# Minibinder design against a CdiI immunity protein domain

A proline flanked by lysine and arginine stands out in the tail of the target, a CdiI immunity protein domain-containing protein from Acidobacteriota. The binding site takes in this tail, a helical surface and a loop near the N-terminus.

Target sequence: MTTNIPNAKPEITPANFPALRSFLRGYFHEDVADEYGTPVDAADQFCEDADGDERTAVANEWTLLMNLLQGRPLPEINQALIGKLGGAVRLNEEEIQQVSQIFARCLAVKPRKVANH

Starting minibinder, 63 residues: SDLDEVVMQPKMYDENGVPRNALVAFDKKGKMQLIFEKEEIISFLEENGFEIDEKVLEFVAKQ

Here is the predicted structure of the unmutated complex.
């Protein structure tokens, strides 16, 4: 009997999003403004602080979360970030987009452009 | 084109809830497009000036 249900998306839980939860607790905490400035600044600082494995794990889990919540209203996204995963920072739509872009940029696994860079 | 970033990401979920490798493309506004099918991934990368190297081929060969 298979224990893997191919058509079942993961629930949004700390067990399924451990690296993202660690990021949210470490960077998206109550004192984000005092320590980093904006939530976007905090995400940017994480990309500078973290090693490659941690960056990849957090960015992958963030993108998976956005995939699972695609089309959902902003309050539901924030309920997942705060209520389900333990962050303390409520994001607006622009901040969610900017954090997504930061994590995509700092993620190590990207195709290479044909141009010589 | 409004393309900002392209990433190769494992364990994304398609419309049927099946976990698969996906090419994830972000536009300049941060809107996300996921591409799961091997031939579509290769076509997308070629159309947008990306190299189809060994890393890409290994990524799309996984199920």
């Amino acid at each position: 009997m298979t224990t893997n249900i191919p058509n079942a998306k993961p629930e949004i839980t700390p067990a399924n999003f451990p690296a993202l939860r660690s990021f949210l607790r470490g960077y998206f905490h109550e004192d984000v403004a005092d320590e980093y400035g904006t939530p976007v600044d905090a995400a940017d600082q994480f990309c500078e602080d973290a090693d490659g494995d941690e960056r990849t794990a957090v960015a992958n889990e963030w993108t998976l979360l956005m995939n699972l919540l695609q089309g959902r209203p902003l309050p539901e996204i924030n309920q997942a970030l705060i209520g389900k995963l333990g962050g303390a920072v409520r994001l607006n739509e622009e901040e969610i987009q900017q954090v997504s872009q930061i994590f995509a940029r700092c993620l190590a696994v990207k195709p290479r452009k044909v141009a010589n860079h | 084109s409004d393309l900002d970033e392209v990433v190769m990401q494992p364990k994304m979920y398609d419309e049927n809830g099946v976990p698969r490798n996906a090419l994830v493309a972000f536009d300049k506004k941060g809107k996300m497009q996921l591409i799961f099918e091997k031939e579509e991934i290769i076509s997308f990368l070629e159309e947008n000036g990306f190299e189809i190297d060994e890393k890409v081929l290994e990524f799309v060969a996984k199920q």

All structures and binding outcomes here are computational estimates, and none has been measured. Each trial makes replacements in the parent sequence, the best binder so far. Replaced residues always belong to the binder, and the residues they touch to the target.

1. Valine 18 goes to leucine and phenylalanine 26 to asparagine. Val18 grazes the target's Asn7, while Phe26 rests on Ser100 and Ala104. The variant is predicted to bind far worse and has no reliable placement on the target. A small polar amide probably cannot cover the helix as the ring does, though the two replacements are not tested separately.

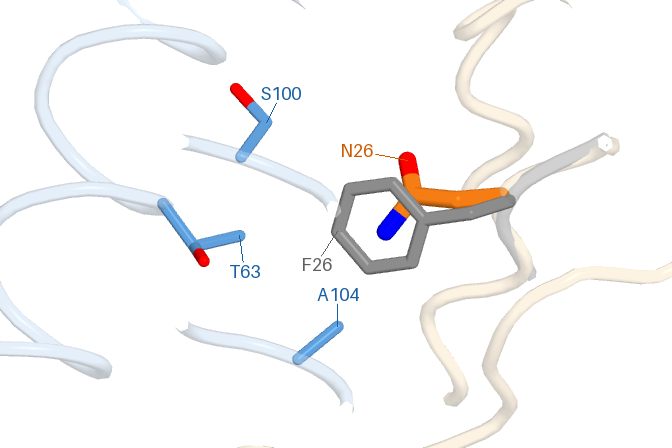
Phenylalanine 26 (gray) to asparagine (orange), overlaid on the parent pose, with target Thr63, Ser100 and Ala104 in blue. The close-ups each come from a single predicted structure, whose polar contacts are dashed; the text follows the consensus of the predictions, so the two can differ.

2. Glutamate 5 goes to serine and tyrosine 13 to methionine. Glu5 touches Ala104 and Arg105 and forms a salt bridge with Lys110. Tyr13 lies against Lys9, Pro10 and Leu64, and its backbone hydrogen-bonds to Asn67. Computed binding goes down sharply, with no dependable pose. One possible cause is that flexible methionine replaces a broad ring spanning loop and helix.

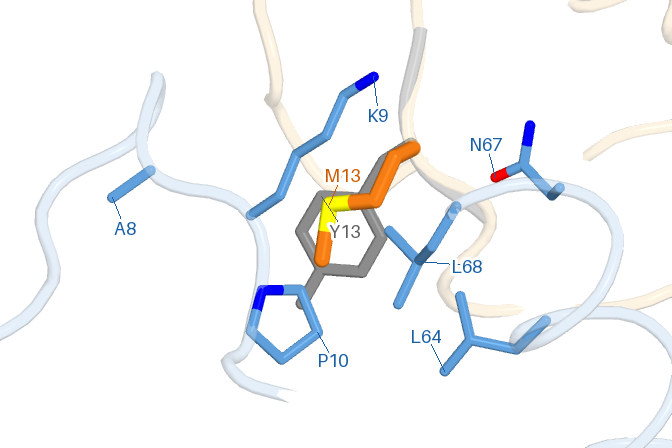
Tyrosine 13 to methionine on the parent pose, with target Lys9, Pro10, Leu64 and Asn67.

3. The replacements are leucine 34 to arginine, asparagine 48 to lysine, aspartate 53 to serine and lysine 55 to isoleucine. Leu34 brushes Asn67 and Gln70, and the others brush Lys113, Arg112 and Lys110, respectively. This design comes out far behind in the prediction. No clear pose emerges, perhaps because the added positive charge suits the basic tail poorly.

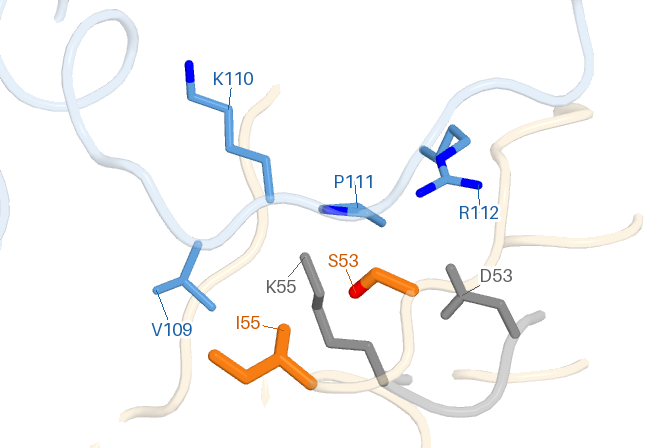
Lysine 55 to isoleucine and aspartate 53 to serine on the parent pose, with target Val109 through Arg112.

4. Methionine 32, which lies against Met66 and Asn67, goes to leucine. This alone is expected to reduce affinity greatly, and the binder's position becomes uncertain. Both side chains are hydrophobic, so the site probably prefers methionine's longer, unbranched shape.

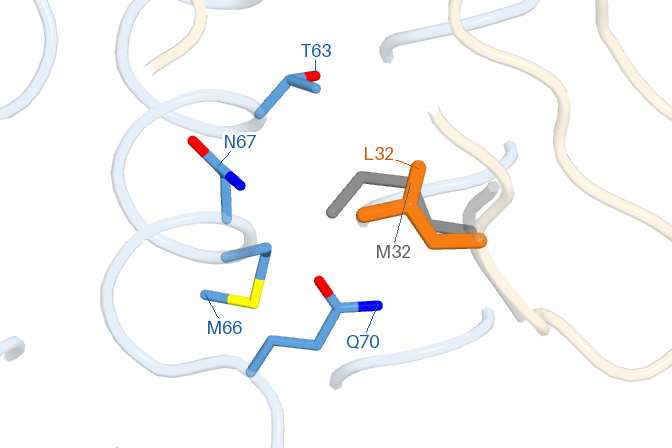
Methionine 32 to leucine on the parent pose, with target Met66 and Asn67.

5. Valine 6 goes to leucine, methionine 12 to glutamine, leucine 34 to methionine and valine 56 to arginine. Val6 rests on Pro111, the tail proline, which Val56 only grazes. Met12 covers Thr63, Leu64 and Asn67, while Leu34 skims Asn67 and Gln70. The result is expected to be a much weaker binder and lacks a credible pose. Polar glutamine against Leu64, or arginine near the basic tail, could be responsible.

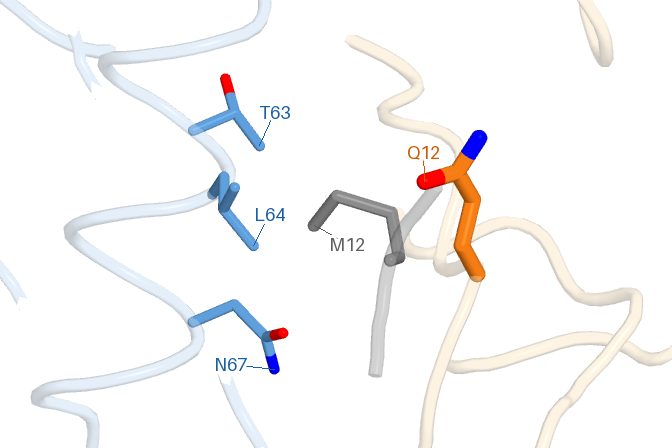
Methionine 12 to glutamine on the parent pose, with target Thr63, Leu64 and Asn67.

6. Leucine 34, in marginal contact with Asn67 and Gln70, goes to phenylalanine. Computed binding goes up, and this becomes the parent sequence. The ring sits against both residues, apparently filling space that leucine leaves open. Elsewhere, binder Asp4 gains a hydrogen bond to target Gln101, and binder Met32 loses contact with Asn67.

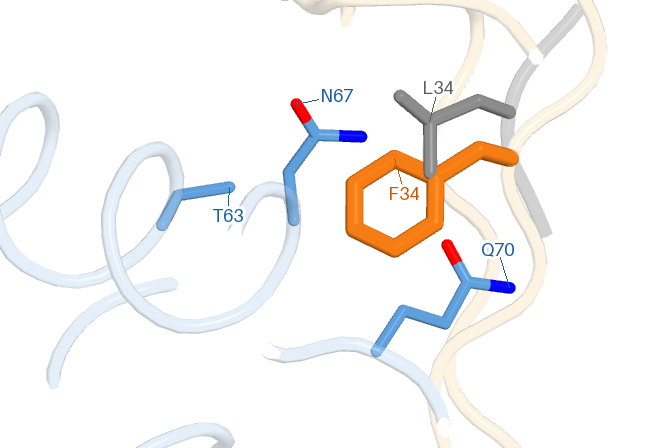
Leucine 34 to phenylalanine, with target Thr63, Asn67 and Gln70.

7. Valine 7 and methionine 12 both go to alanine. Val7 touches Leu107 and Lys110, and Met12 touches Thr63, Leu64 and Asn67. Predicted binding is far worse, with no settled pose. Alanine is presumably too short to preserve the hydrophobic contact at one or both positions.

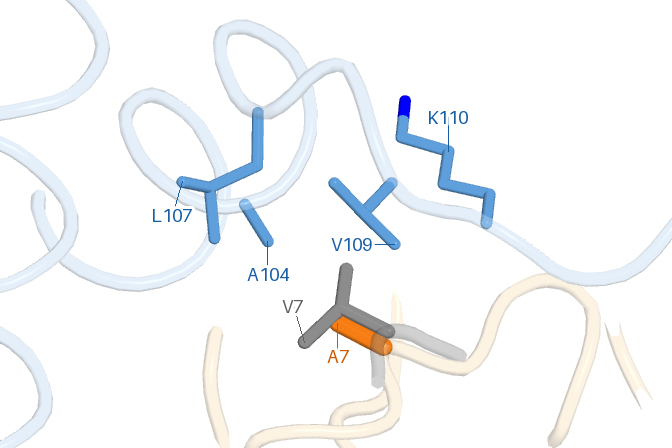
Valine 7 to alanine on the parent pose, with target Ala104, Leu107 and Lys110.

8. Valine 7 goes to leucine, methionine 32 to threonine, leucine 45 to glutamine and glutamate 51 to lysine. Val7 meets Leu107 and Lys110, Met32 meets Thr63 and Met66, and Leu45 meets Pro111. Glu51 holds Arg112 through a salt bridge and a backbone hydrogen bond. The variant falls far behind in the prediction and docks differently: Leu7 lies on Asn7, Thr32 bonds to the backbone of Asn16, Lys51 grazes Thr2, and Gln45 has no lasting contact. Charge reversal beside Arg112 and lost hydrophobic packing are both plausible causes.

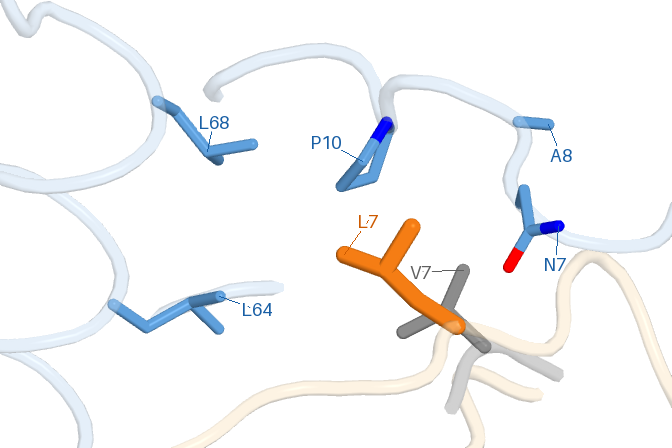
Valine 7 to leucine, with the parent overlaid on the new pose, near target Asn7, Ala8 and Pro10.

9. The replacements are aspartate 4 to glutamate, lysine 28 to glycine, phenylalanine 34 to alanine and glycine 49 to proline. Asp4 and the Lys28 backbone hydrogen-bond to Gln101, Phe34 covers Asn67 and Gln70, and Gly49 pairs with the Val114 backbone. Computed binding drops steeply, leaving no trustworthy pose. Losing the ring may contribute, as may proline, which restricts the loop and has no backbone amide hydrogen.

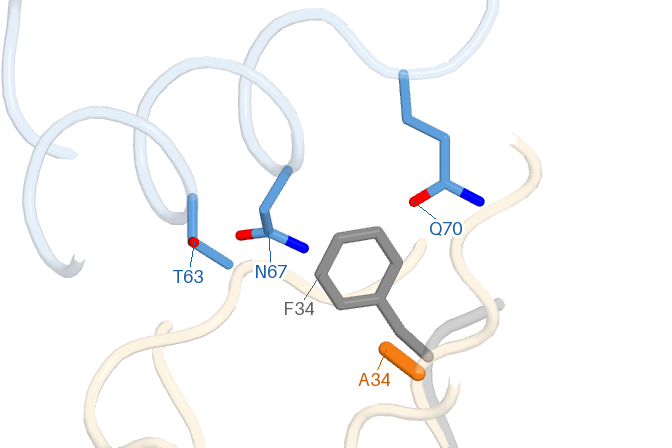
Phenylalanine 34 to alanine on the parent pose, with target Thr63, Asn67 and Gln70.

10. Glutamate 5 goes to tyrosine, while methionine 8, glutamine 9 and phenylalanine 34 each go to leucine. Glu5 contacts Ala104 and Lys110, Met8 contacts Val109 and Pro111, Gln9 hydrogen-bonds to Asn60, and Phe34 covers Asn67 and Gln70. The set is expected to reduce affinity substantially. Tyr5 bonds to the backbone of Ser100 and Gln101, and Leu8 keeps methionine's contacts. However, Leu9 trades the Asn60 bond for packing against Thr63 and Leu107, and Leu34 loses Gln70, which may outweigh the gains.

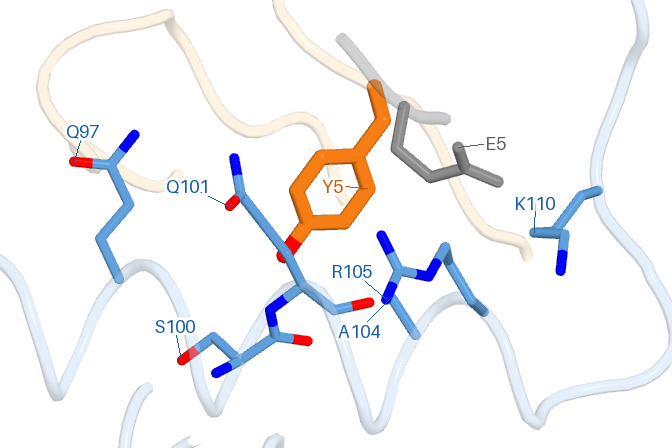
Glutamate 5 to tyrosine, with target Ser100, Gln101, Ala104 and Lys110.

11. Glutamate 5 goes to phenylalanine and phenylalanine 26 to tyrosine. Glu5 touches Ala104 and pairs with Lys110, while Phe26 covers Ser100 and Ala104. The design is predicted to bind better, and both replacements are carried forward. Phe5 rests on Ala104 and Tyr26 keeps the old ring's partners, so the salt bridge appears dispensable. Aromatic cover may suit these small helix residues, but the contacts do not reveal which replacement helps.

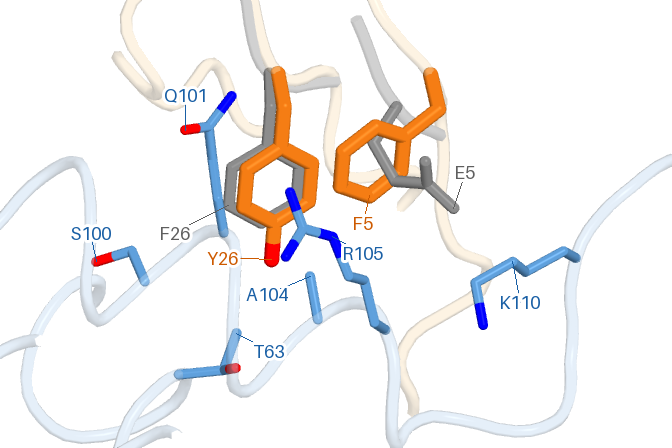
Glutamate 5 to phenylalanine and phenylalanine 26 to tyrosine, with target Ser100, Ala104 and Lys110.

12. Glutamate 39, a helix residue without persistent target contact, goes to aspartate. Computed binding is essentially unchanged, and the parent sequence stays. Asp39 also lies off the interface, which probably explains the indifference.

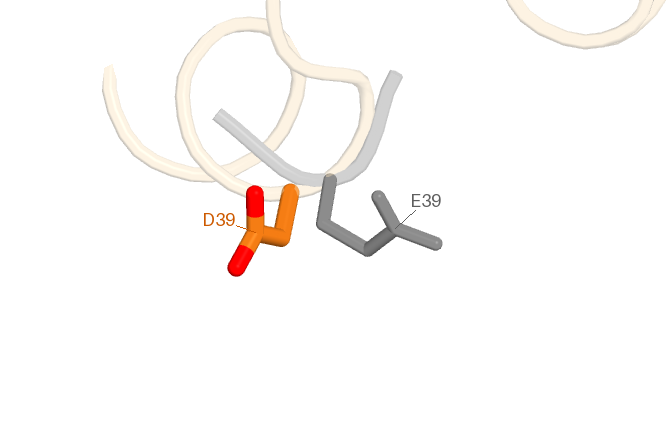
Glutamate 39 to aspartate, with no target residue close enough to draw.

13. Methionine 8 goes to leucine, lysine 11 to asparagine, asparagine 16 to glutamine and proline 19 to glutamate. Met8 touches Val109 and Pro111 and pairs with the Val109 backbone. Lys11 grazes Leu64, Asn16 grazes Asn7, and Pro19 has no regular partner. The variant comes out ahead in the prediction and becomes the parent sequence. Leu8 retains only Pro111, Asn11 and Glu19 skim Leu64 and Asn7, respectively, and Gln16 has no lasting contact. These contacts do not explain the gain, although binder Phe5 now reaches Gln101 and binder Met32 reaches Ser100.

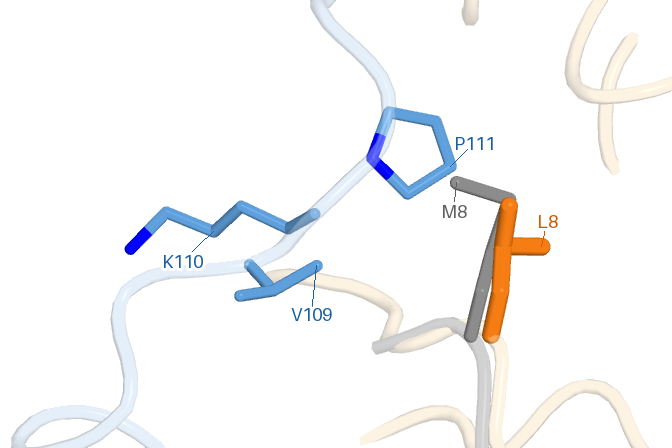
Methionine 8 to leucine, with target Val109, Lys110 and Pro111.

14. Leucine 3, a loop residue that brushes Lys113, goes to glutamine. Predicted affinity stays about level, so the replacement is not kept. Gln3 makes no sustained contact, suggesting that the old one matters little.

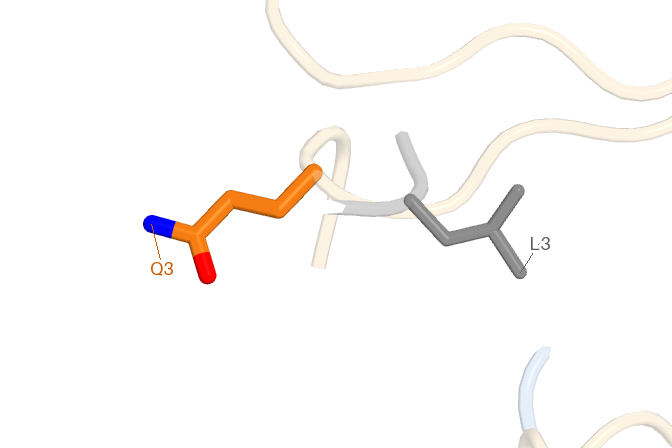
Leucine 3 to glutamine, with the parent overlaid on the new pose and no target residue in drawing range.

15. Lysine 29 goes to isoleucine and phenylalanine 34 to leucine. Lys29 skims Gln97 and Gln98, while Phe34 now spans Thr63, Met66, Asn67 and Gln70. A much weaker binder is expected. Ile29 grazes Gln97, Leu34 keeps only Asn67, and binder Asp4, Phe5 and Lys28 lose their hold on target Gln101. Given trial 6, the missing ring is the likelier cause.

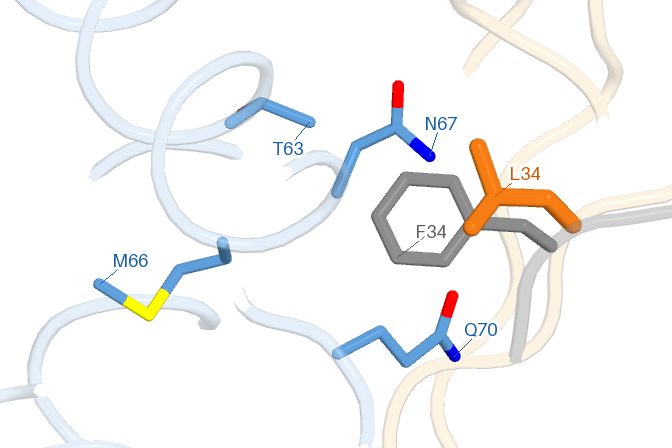
Phenylalanine 34 to leucine, with target Thr63, Met66, Asn67 and Gln70.

16. Valine 6 goes to leucine and tyrosine 13 to glutamate. Val6 touches Pro111, and Tyr13 nestles among Ala8, Lys9, Pro10, Leu64 and Leu68. Computed binding goes down a long way. Leu6 still meets Pro111, whereas Glu13 keeps just Lys9, Leu68 and the backbone bond to Asn67. A carboxylate probably fits this largely nonpolar patch poorly.

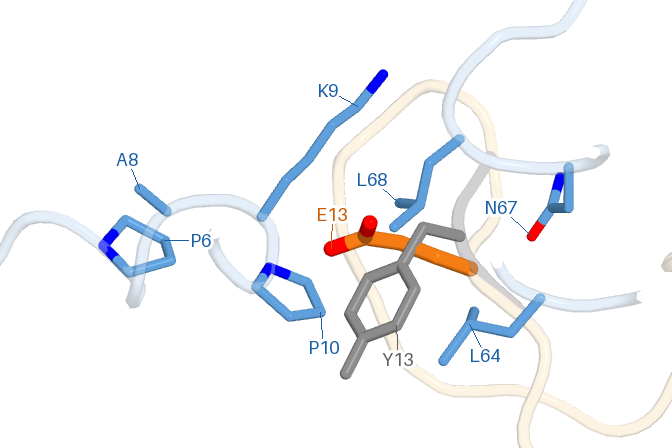
Tyrosine 13 to glutamate, with target Ala8, Lys9, Pro10, Leu64 and Leu68.

17. Leucine 8 goes to phenylalanine, glutamine 9 to histidine, glutamate 19 to alanine and lysine 31 to tyrosine. Leu8 touches Pro111, Gln9 bonds to Asn60 and touches Thr63, Glu19 grazes Asn7, and Lys31 lies on Gln97. The variant is predicted to bind far worse. Phe8 and Ala19 keep the old partners, and Tyr31 adds hydrogen bonds to Glu93 and Gln97, but His9 loses the Asn60 bond. That loss, shared with trial 10, may matter, though neither trial isolates it.

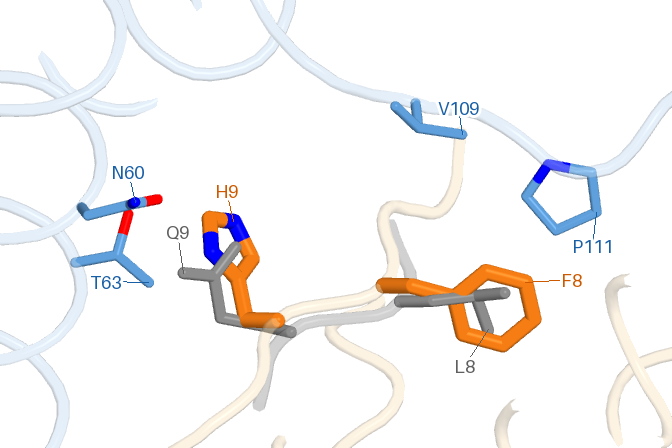
Glutamine 9 to histidine and leucine 8 to phenylalanine, with target Asn60, Thr63, Val109 and Pro111.

The best design is that of trial 13, which is predicted to bind far better than the start and has a confidently modelled interface. Its new residues are Phe5, Leu8, Asn11, Gln16, Glu19, Tyr26 and Phe34.

Final sequence: SDLDFVVLQPNMYDEQGVERNALVAYDKKGKMQFIFEKEEIISFLEENGFEIDEKVLEFVAKQ

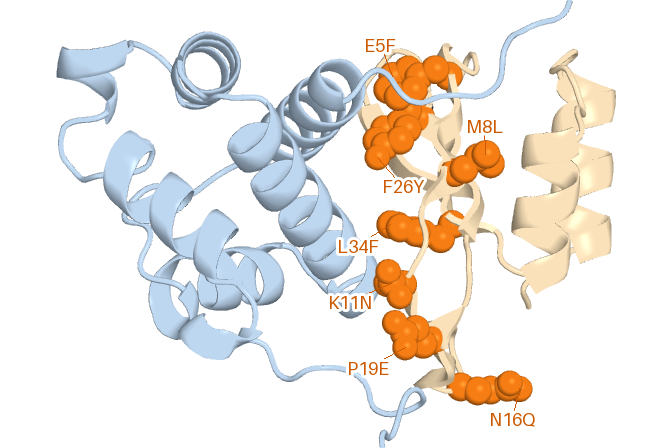
The final complex, with the target pale blue, the binder pale orange and the replaced side chains as orange spheres.

The predictions favor a binder that lays large side chains across the target's helices. The clearest case is binder Phe34 over Asn67 and Gln70. They also appear to favor Tyr13 between Pro10 and Leu64, and rings at binder positions 5 and 26 around Ala104. Flexible methionine suits position 32 and probably position 12. The best model retains hydrogen bonds from binder Gln9 to Asn60 and from binder Asp4 and Lys28 to Gln101. At the target's tail, it surrounds Pro111 with hydrophobic residues at binder positions 6, 8, 50 and 56, while binder Gly49 and Glu51 pair with the backbone.

The predictions disfavor leucine at positions 32 and 34. On the weaker evidence of combined replacements, they also disfavor removing the rings at 13 and 26, small or polar residues at 12, losing glutamine at 9, proline at 49, and extra positive charge facing the tail.